Designing a minibinder against a RelE/ParE family toxin

This site asks a binder to cover nonpolar side chains, including a tryptophan, while also accommodating nearby charges and the polar backbone of a strand. It belongs to a type II toxin-antitoxin system RelE/ParE family toxin from Actinomycetota, and the sequence used may be one domain of the protein. None of the binders was made or tested; their structures and binding effects are all predictions.

Target sequence: MQTFISVKYEVKFTGGALRDLDALPSAIAWAVLAFCDGPLAENSKRVGKALRNQLNGLHSARRGESRIIYRVDETVVTVDVVRIRHRAQAYQGKA

Starting design, 86 residues: MSYSYSEKYENGEYKFDIRDSDGSSSSYSEETLRRLRRFLRQLLRQFRKRDPDSPADVAGLEDYLEFLEAILASAARARAARAAAQ

Backbone model:
């Protein structure tokens, strides 16, 4: 029997991701930070999906109403968060 | 920043609810907050190593870290006061 030792990835943010984070409501920003430090760092390929075509090399994971767009580099064991998008803002257009 | 926190003591540890102005909230253990403190410090180091000619605006990260430091300091003081009373 072999027990897998989970390798925790180092999570980094681009400048764009930092600006996206600053634009989120604070409670949502805290949830995104906790997701990045926990599930994303621990299971980057399982918590999201690989994107295709012109977005090849990127992944997308959902956390509540937000999507986290990131790149995984297994060679240096890092996750580079590129963008944080709030899900489509149907609520913002209320009539 | 328009949010608040509350704390409660359960099973020998503090739990913290962070609420936004819209009433939404998330609950965090003290251990999780310590991990987040370490994570925020790591992110700040990443951006502080960037080119000084084009520095990233880290004020938001610094605000989150300052808030987290205050929560953890409050928990440490409460723990010390509780120990002194025994």
């Amino acid at each position: 029997m072999q027990t897998f030792i989970s390798v925790k990835y180092e999570v980094k943010f681009t400048g764009g991701a930092l600006r996206d984070l600053d634009a989120l409501p604070s409670a949502i920003a805290w949830a995104v930070l906790a997701f990045c430090d926990g599930p994303l760092a621990e299971n980057s390929k399982r918590v999201g999906k690989a994107l295709r075509n012109q977005l090849n090399g990127l992944h997308s994971a959902r956390r509540g109403e937000s999507r986290i767009i990131y790149r995984v580099d297994e060679t240096v064991v890092t996750v580079d968060v590129v963008r944080i998008r709030h899900r489509a803002q149907a609520y913002q257009g209320k009539a | 920043m328009s949010y608040s926190y509350s704390e409660k003591y359960e099973n020998g540890e503090y739990k913290f609810d962070i609420r936004d102005s819209d009433g939404s909230s998330s609950s965090y253990s003290e251990e999780t907050l310590r991990r987040l403190r370490r994570f925020l410090r790591q992110l700040l180091r990443q951006f502080r190593k960037r080119d000084p000619d084009s520095p990233a605006d880290v004020a938001g990260l610094e605000d989150y870290l300052e808030f987290l430091e205050a929560i953890l300091a409050s928990a440490a003081r409460a723990r010390a006061a509780r120990a002194a009373a025994q």

The binder's first helix lies against the target strand from E10 to F13 and reaches the target helix carrying L33 and D37. Its strands and both helices surround target W30. Each candidate is made from the working design, the best so far, and compared with it.

R to I at position 35 is predicted to bind far more weakly. The arginine, in the first helix, sits near the like charge of target K8 but forms salt bridges with target D37 and E42 and a hydrogen bond to the D37 backbone. Isoleucine can supply none of these bonds, which may be why the candidate has no reliable placement on the target.

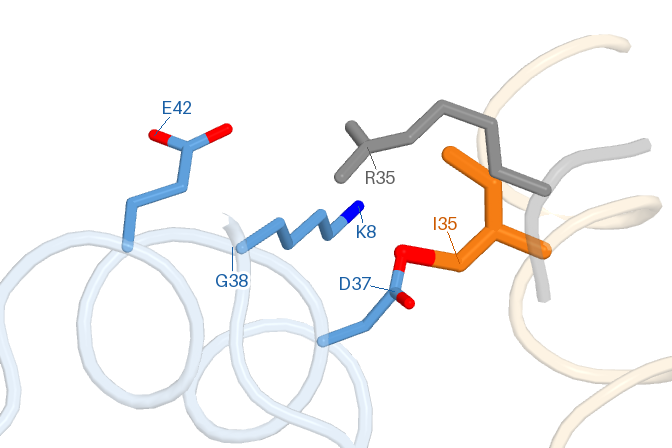
R to I at position 35, with the old side chain gray, the new one orange, and target K8, D37, G38 and E42 blue. The close-ups each come from a single predicted structure, whose polar contacts are dashed; the text follows the consensus of the predictions, so the two can differ.

With L to D at position 43, predicted binding is greatly reduced. This first-helix leucine rests against target K12 and F13. The new complex is too uncertain to interpret, but putting a carboxylate against an aromatic ring, away from water, is probably costly.

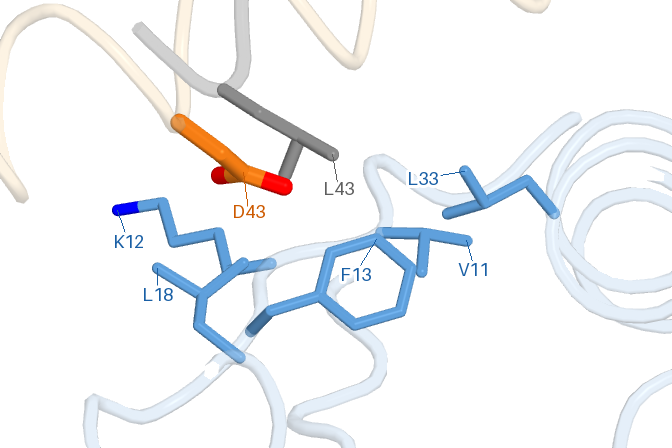
L to D at position 43, beside target V11, K12 and F13.

A candidate combining F to W at position 39, Q to N at position 42 and F to I at position 47 is strongly disfavored by the calculation. In the working design, F39 covers target V11, L33, C36 and D37, Q42 hydrogen-bonds to the target V11 backbone, and F47 meets target F13, T14, G15 and L18. No dependable binding arrangement emerges, and the loss cannot be assigned to any one of these first-helix mutations.

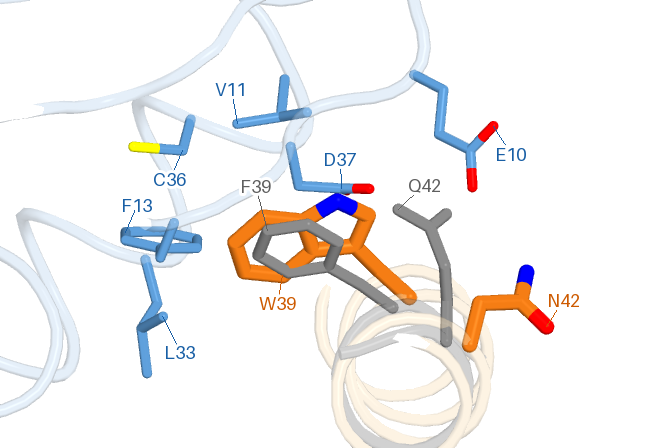
F to W at position 39 and Q to N at position 42, with target E10, V11, L33 and C36.

When R to K at position 35, L to E at position 43 and V to A at position 58 come together, the modelled interaction gets much weaker. Lysine keeps the charge that faces target D37 and E42, and the valine only grazes target L18. Glutamate beside target F13 is a plausible culprit, given the aspartate result, but the mutations are not separated and their new contacts are uncertain.

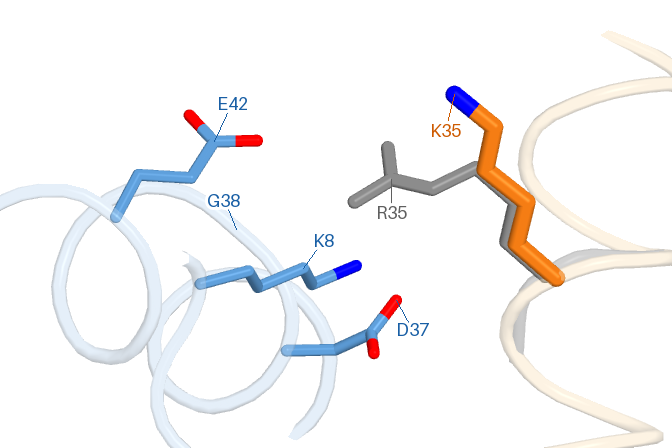
R to K at position 35, laid onto the earlier design's pose near target K8, D37 and E42.

F to L at position 47 reduces predicted binding. Leucine still reaches target L18 but gives up F13, T14 and G15, suggesting that the broad ring is needed to span this patch. Binder D57 gains a salt bridge to target R19, while binder R35 loses its bridge to target E42.

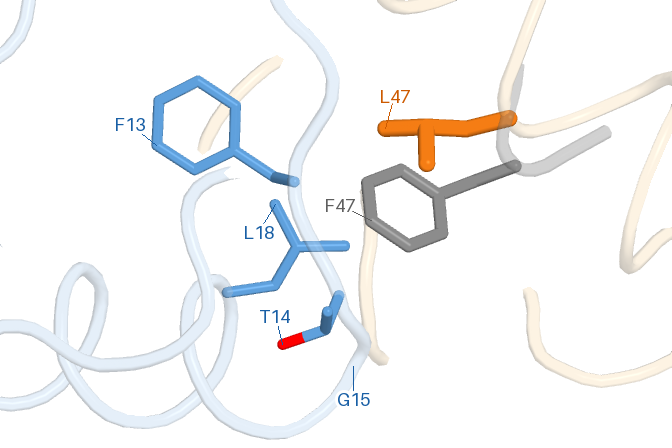
F to L at position 47, with target F13, T14, G15 and L18.

The calculation strongly disfavors L to Q at position 43. Where leucine lies against target K12 and F13, the glutamine variant cannot be placed with confidence. Since glutamine is neutral, the problem shared by the substitutions here seems to be the loss of a well-fitting nonpolar side chain, beyond any cost of charge.

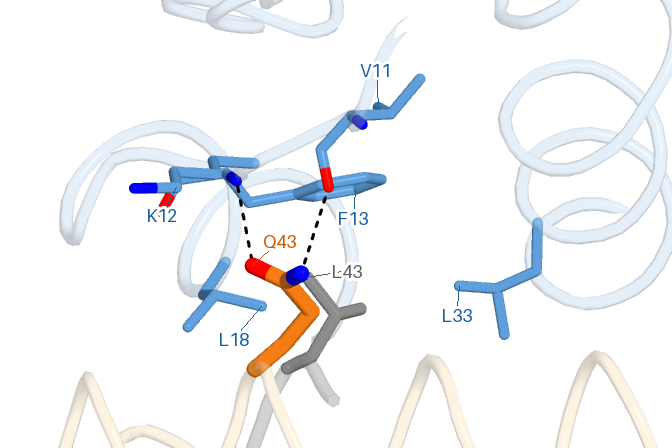
L to Q at position 43, among target K12, F13, L18 and L33.

After F to Y at position 47, the modelled interaction gets weaker. Tyrosine adds only a hydroxyl, yet it leaves target F13, T14 and G15 and merely brushes L18. Binder F39 also shifts its contacts from target L33 and C36 to F13. The patch may have no room or partner for a polar tip on the ring.

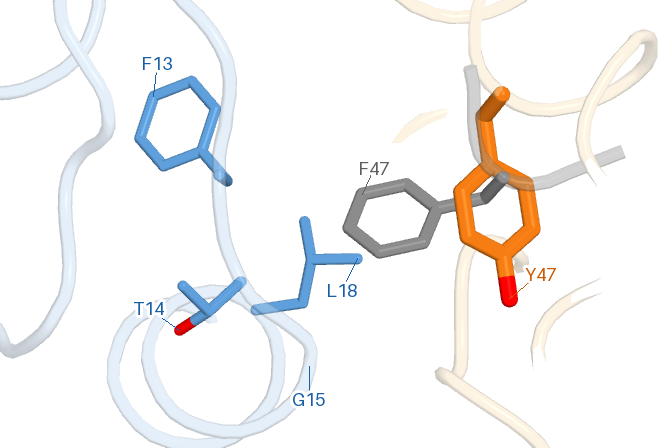
F to Y at position 47, with target F13, T14, G15 and L18.

L to Y at position 36 is predicted to bind more weakly. This first-helix side chain keeps target A34 and trades target L33 for W30. Meanwhile binder I18 loses target W30, and binder R35 loses its bonds to target E42 and the D37 backbone. The larger ring may be making room for itself at its neighbors' expense.

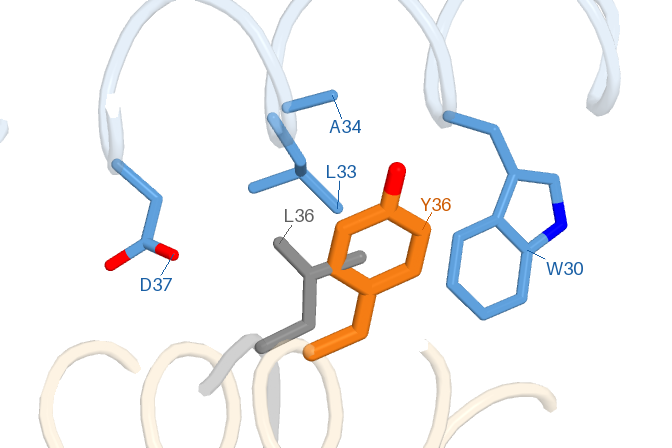
L to Y at position 36, near target W30, L33, A34 and D37.

With S to N at position 24, predicted binding is improved. The serine, in the third strand, hardly reaches target A27, whereas asparagine settles against target I28. Its extra length plausibly helps cover the start of that helix, although binder Q42 and L43 lose their packing against target E10 and K12, respectively. This candidate becomes the working design.

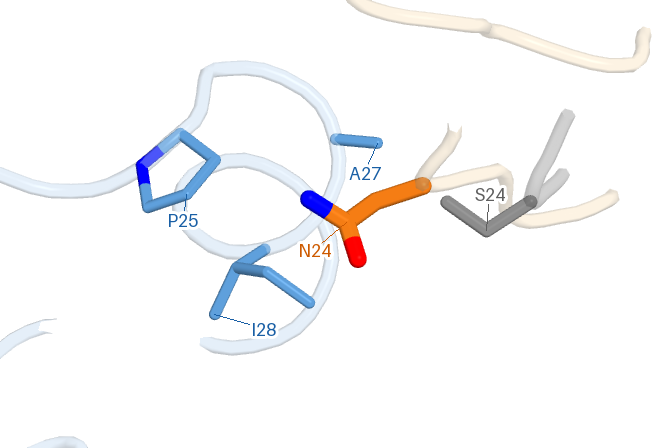
S to N at position 24, with target P25, A27 and I28.

D to L at position 57 makes the modelled interaction much weaker. The aspartate, in the second helix, only skims target L18 and D22, while leucine presses against target G15, L18 and R19. However, binder Q42 and Q46 lose their hydrogen bonds to the backbone of target V11 and F13. The added local packing may pull the first helix out of line with the target strand.

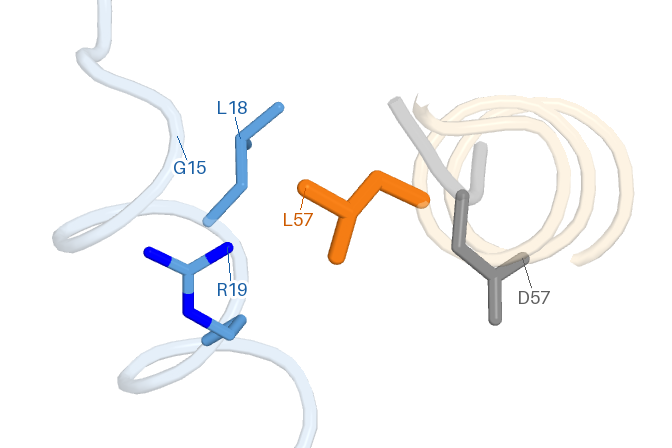
D to L at position 57, beside target G15, L18 and R19.

V to M at position 58 is disfavored by the calculation. Either side chain makes only glancing contact with target L18, so the longer one adds little. Binder F47 picks up target G15, but binder Q42 loses its hydrogen bond to target V11. These changes do not clearly explain the result.

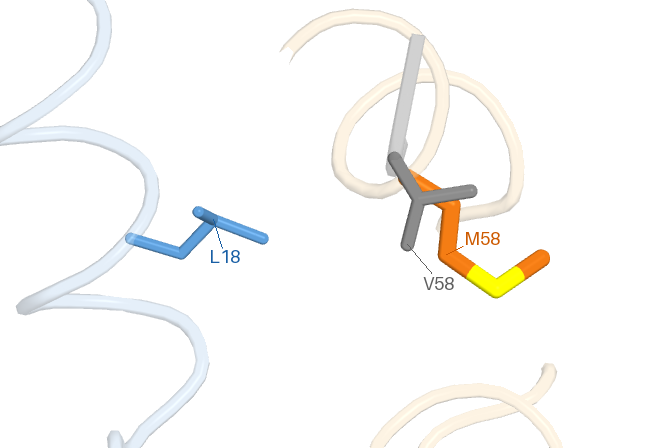
V to M at position 58, near target L18.

Combining L to I at position 40, Q to R at position 42 and K to A at position 49 leaves predicted binding about the same. Isoleucine keeps target W30 but not L33, and arginine rests on target E10 in place of the hydrogen bond to V11. Position 49 has no lasting target contact either way, and binder R35 loses its salt bridge to target D37. The effects may be small or may cancel, and the mutations are not kept.

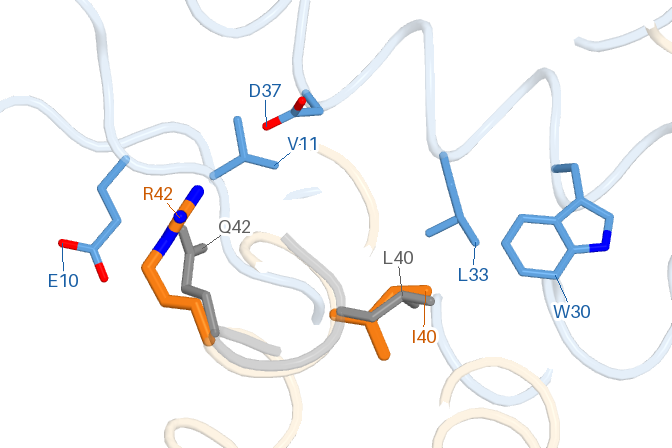
L to I at position 40 and Q to R at position 42, with target E10, V11, W30 and L33.

Y to M at position 3 is predicted to bind more tightly. In the first strand, tyrosine contacts only target S26, while methionine reaches W30 as well, perhaps because its flexible nonpolar chain can adapt to the indole ring. Binder F47 also gains target G15, and binder Y64 gains target S26. M3 joins N24 in the working design.

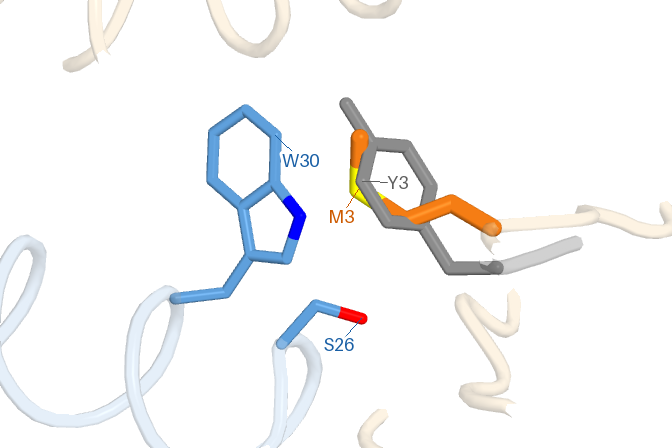
Y to M at position 3, with target S26 and W30.

For I to W at position 18, predicted binding is reduced. Both side chains touch target W30 from the second strand, but with tryptophan, binder D20 and Y64 lose their contacts with target S26, including D20's hydrogen bond to its backbone. The added bulk probably disturbs the fit nearby.

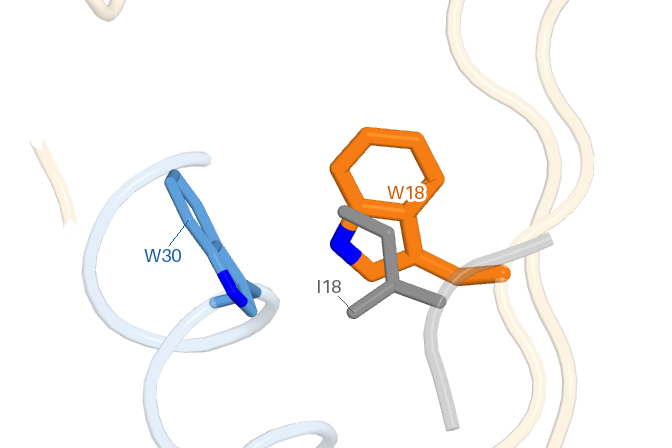
I to W at position 18, beside target W30.

Y to D at position 64 leaves predicted binding essentially unchanged. The second-helix tyrosine covers target S26, A29 and W30; aspartate keeps only W30 but adds a hydrogen bond to it. Binder I71 gains target W30, while binder L36 and L40 lose some packing. Gains and losses appear to balance, and the working design keeps tyrosine.

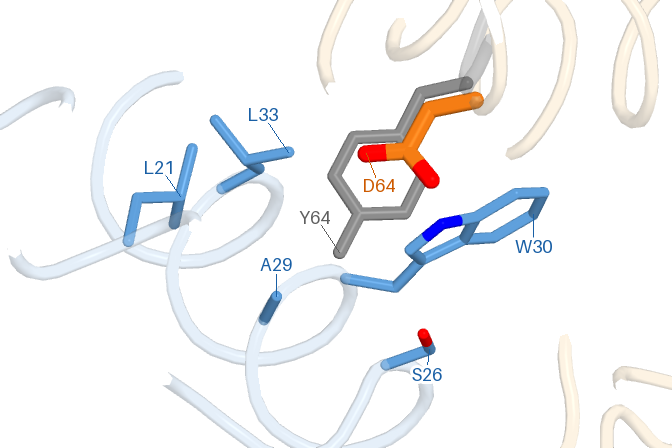
Y to D at position 64, among target S26, A29, W30 and L33.

Together, I to V at position 18, Y to F at position 28 and A to S at position 56 are favored by the calculation. Valine retains target W30. In the third strand, phenylalanine also keeps target W30, loses A34, and packs against A31 where tyrosine hydrogen-bonds to its backbone. Serine gives up alanine's faint contact with target L18. Elsewhere, binder S26 bonds to the target A27 backbone and binder L33 and I71 reach target W30, while binder L36 and L40 lose contacts. Slightly smaller side chains may let the binder settle around the tryptophan, but no single mutation can take the credit. All three are kept.

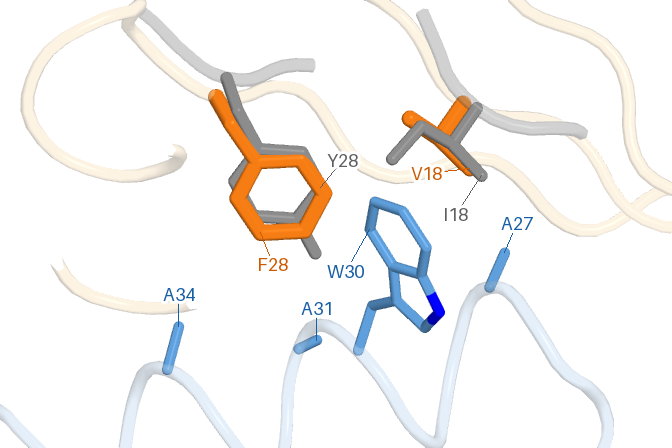
Y to F at position 28 and I to V at position 18, with target A27, W30, A31 and A34.

That candidate is the best overall. It differs from the start by M3, V18, N24, F28 and S56, and is predicted to bind far more tightly.

Final design: MSMSYSEKYENGEYKFDVRDSDGNSSSFSEETLRRLRRFLRQLLRQFRKRDPDSPSDVAGLEDYLEFLEAILASAARARAARAAAQ

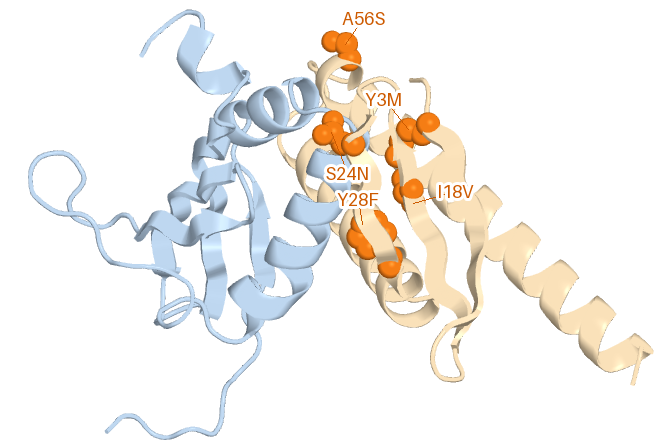
The whole final complex, with the target pale blue, the binder pale orange, and side chains that differ from the start as orange spheres.

The predictions favor a binder that surrounds target W30 with mostly nonpolar side chains, here M3, V18, F28, L33, L36, Y64, F67, L68 and I71. Large rings at positions 18 and 36 are disfavored, while position 64 tolerates a hydrogen-bonding aspartate. At the start of the same target helix, the favored partners are polar: binder D20 and S26 bond to the backbone, and binder N24 lies against target I28.

Along the binder's first helix, the predictions favor arginine at 35 facing target D37 and E42, leucine at 43 against target F13, and phenylalanine at 47 spanning target F13 to L18. Binder F39 adds broad packing and Q42 and Q46 bond to the target strand, though none of these is varied alone. The changes to avoid are isoleucine at 35, polar side chains at 43, leucine or tyrosine at 47, and larger nonpolar side chains at 57 and 58, which come with lost hydrogen bonds to that strand.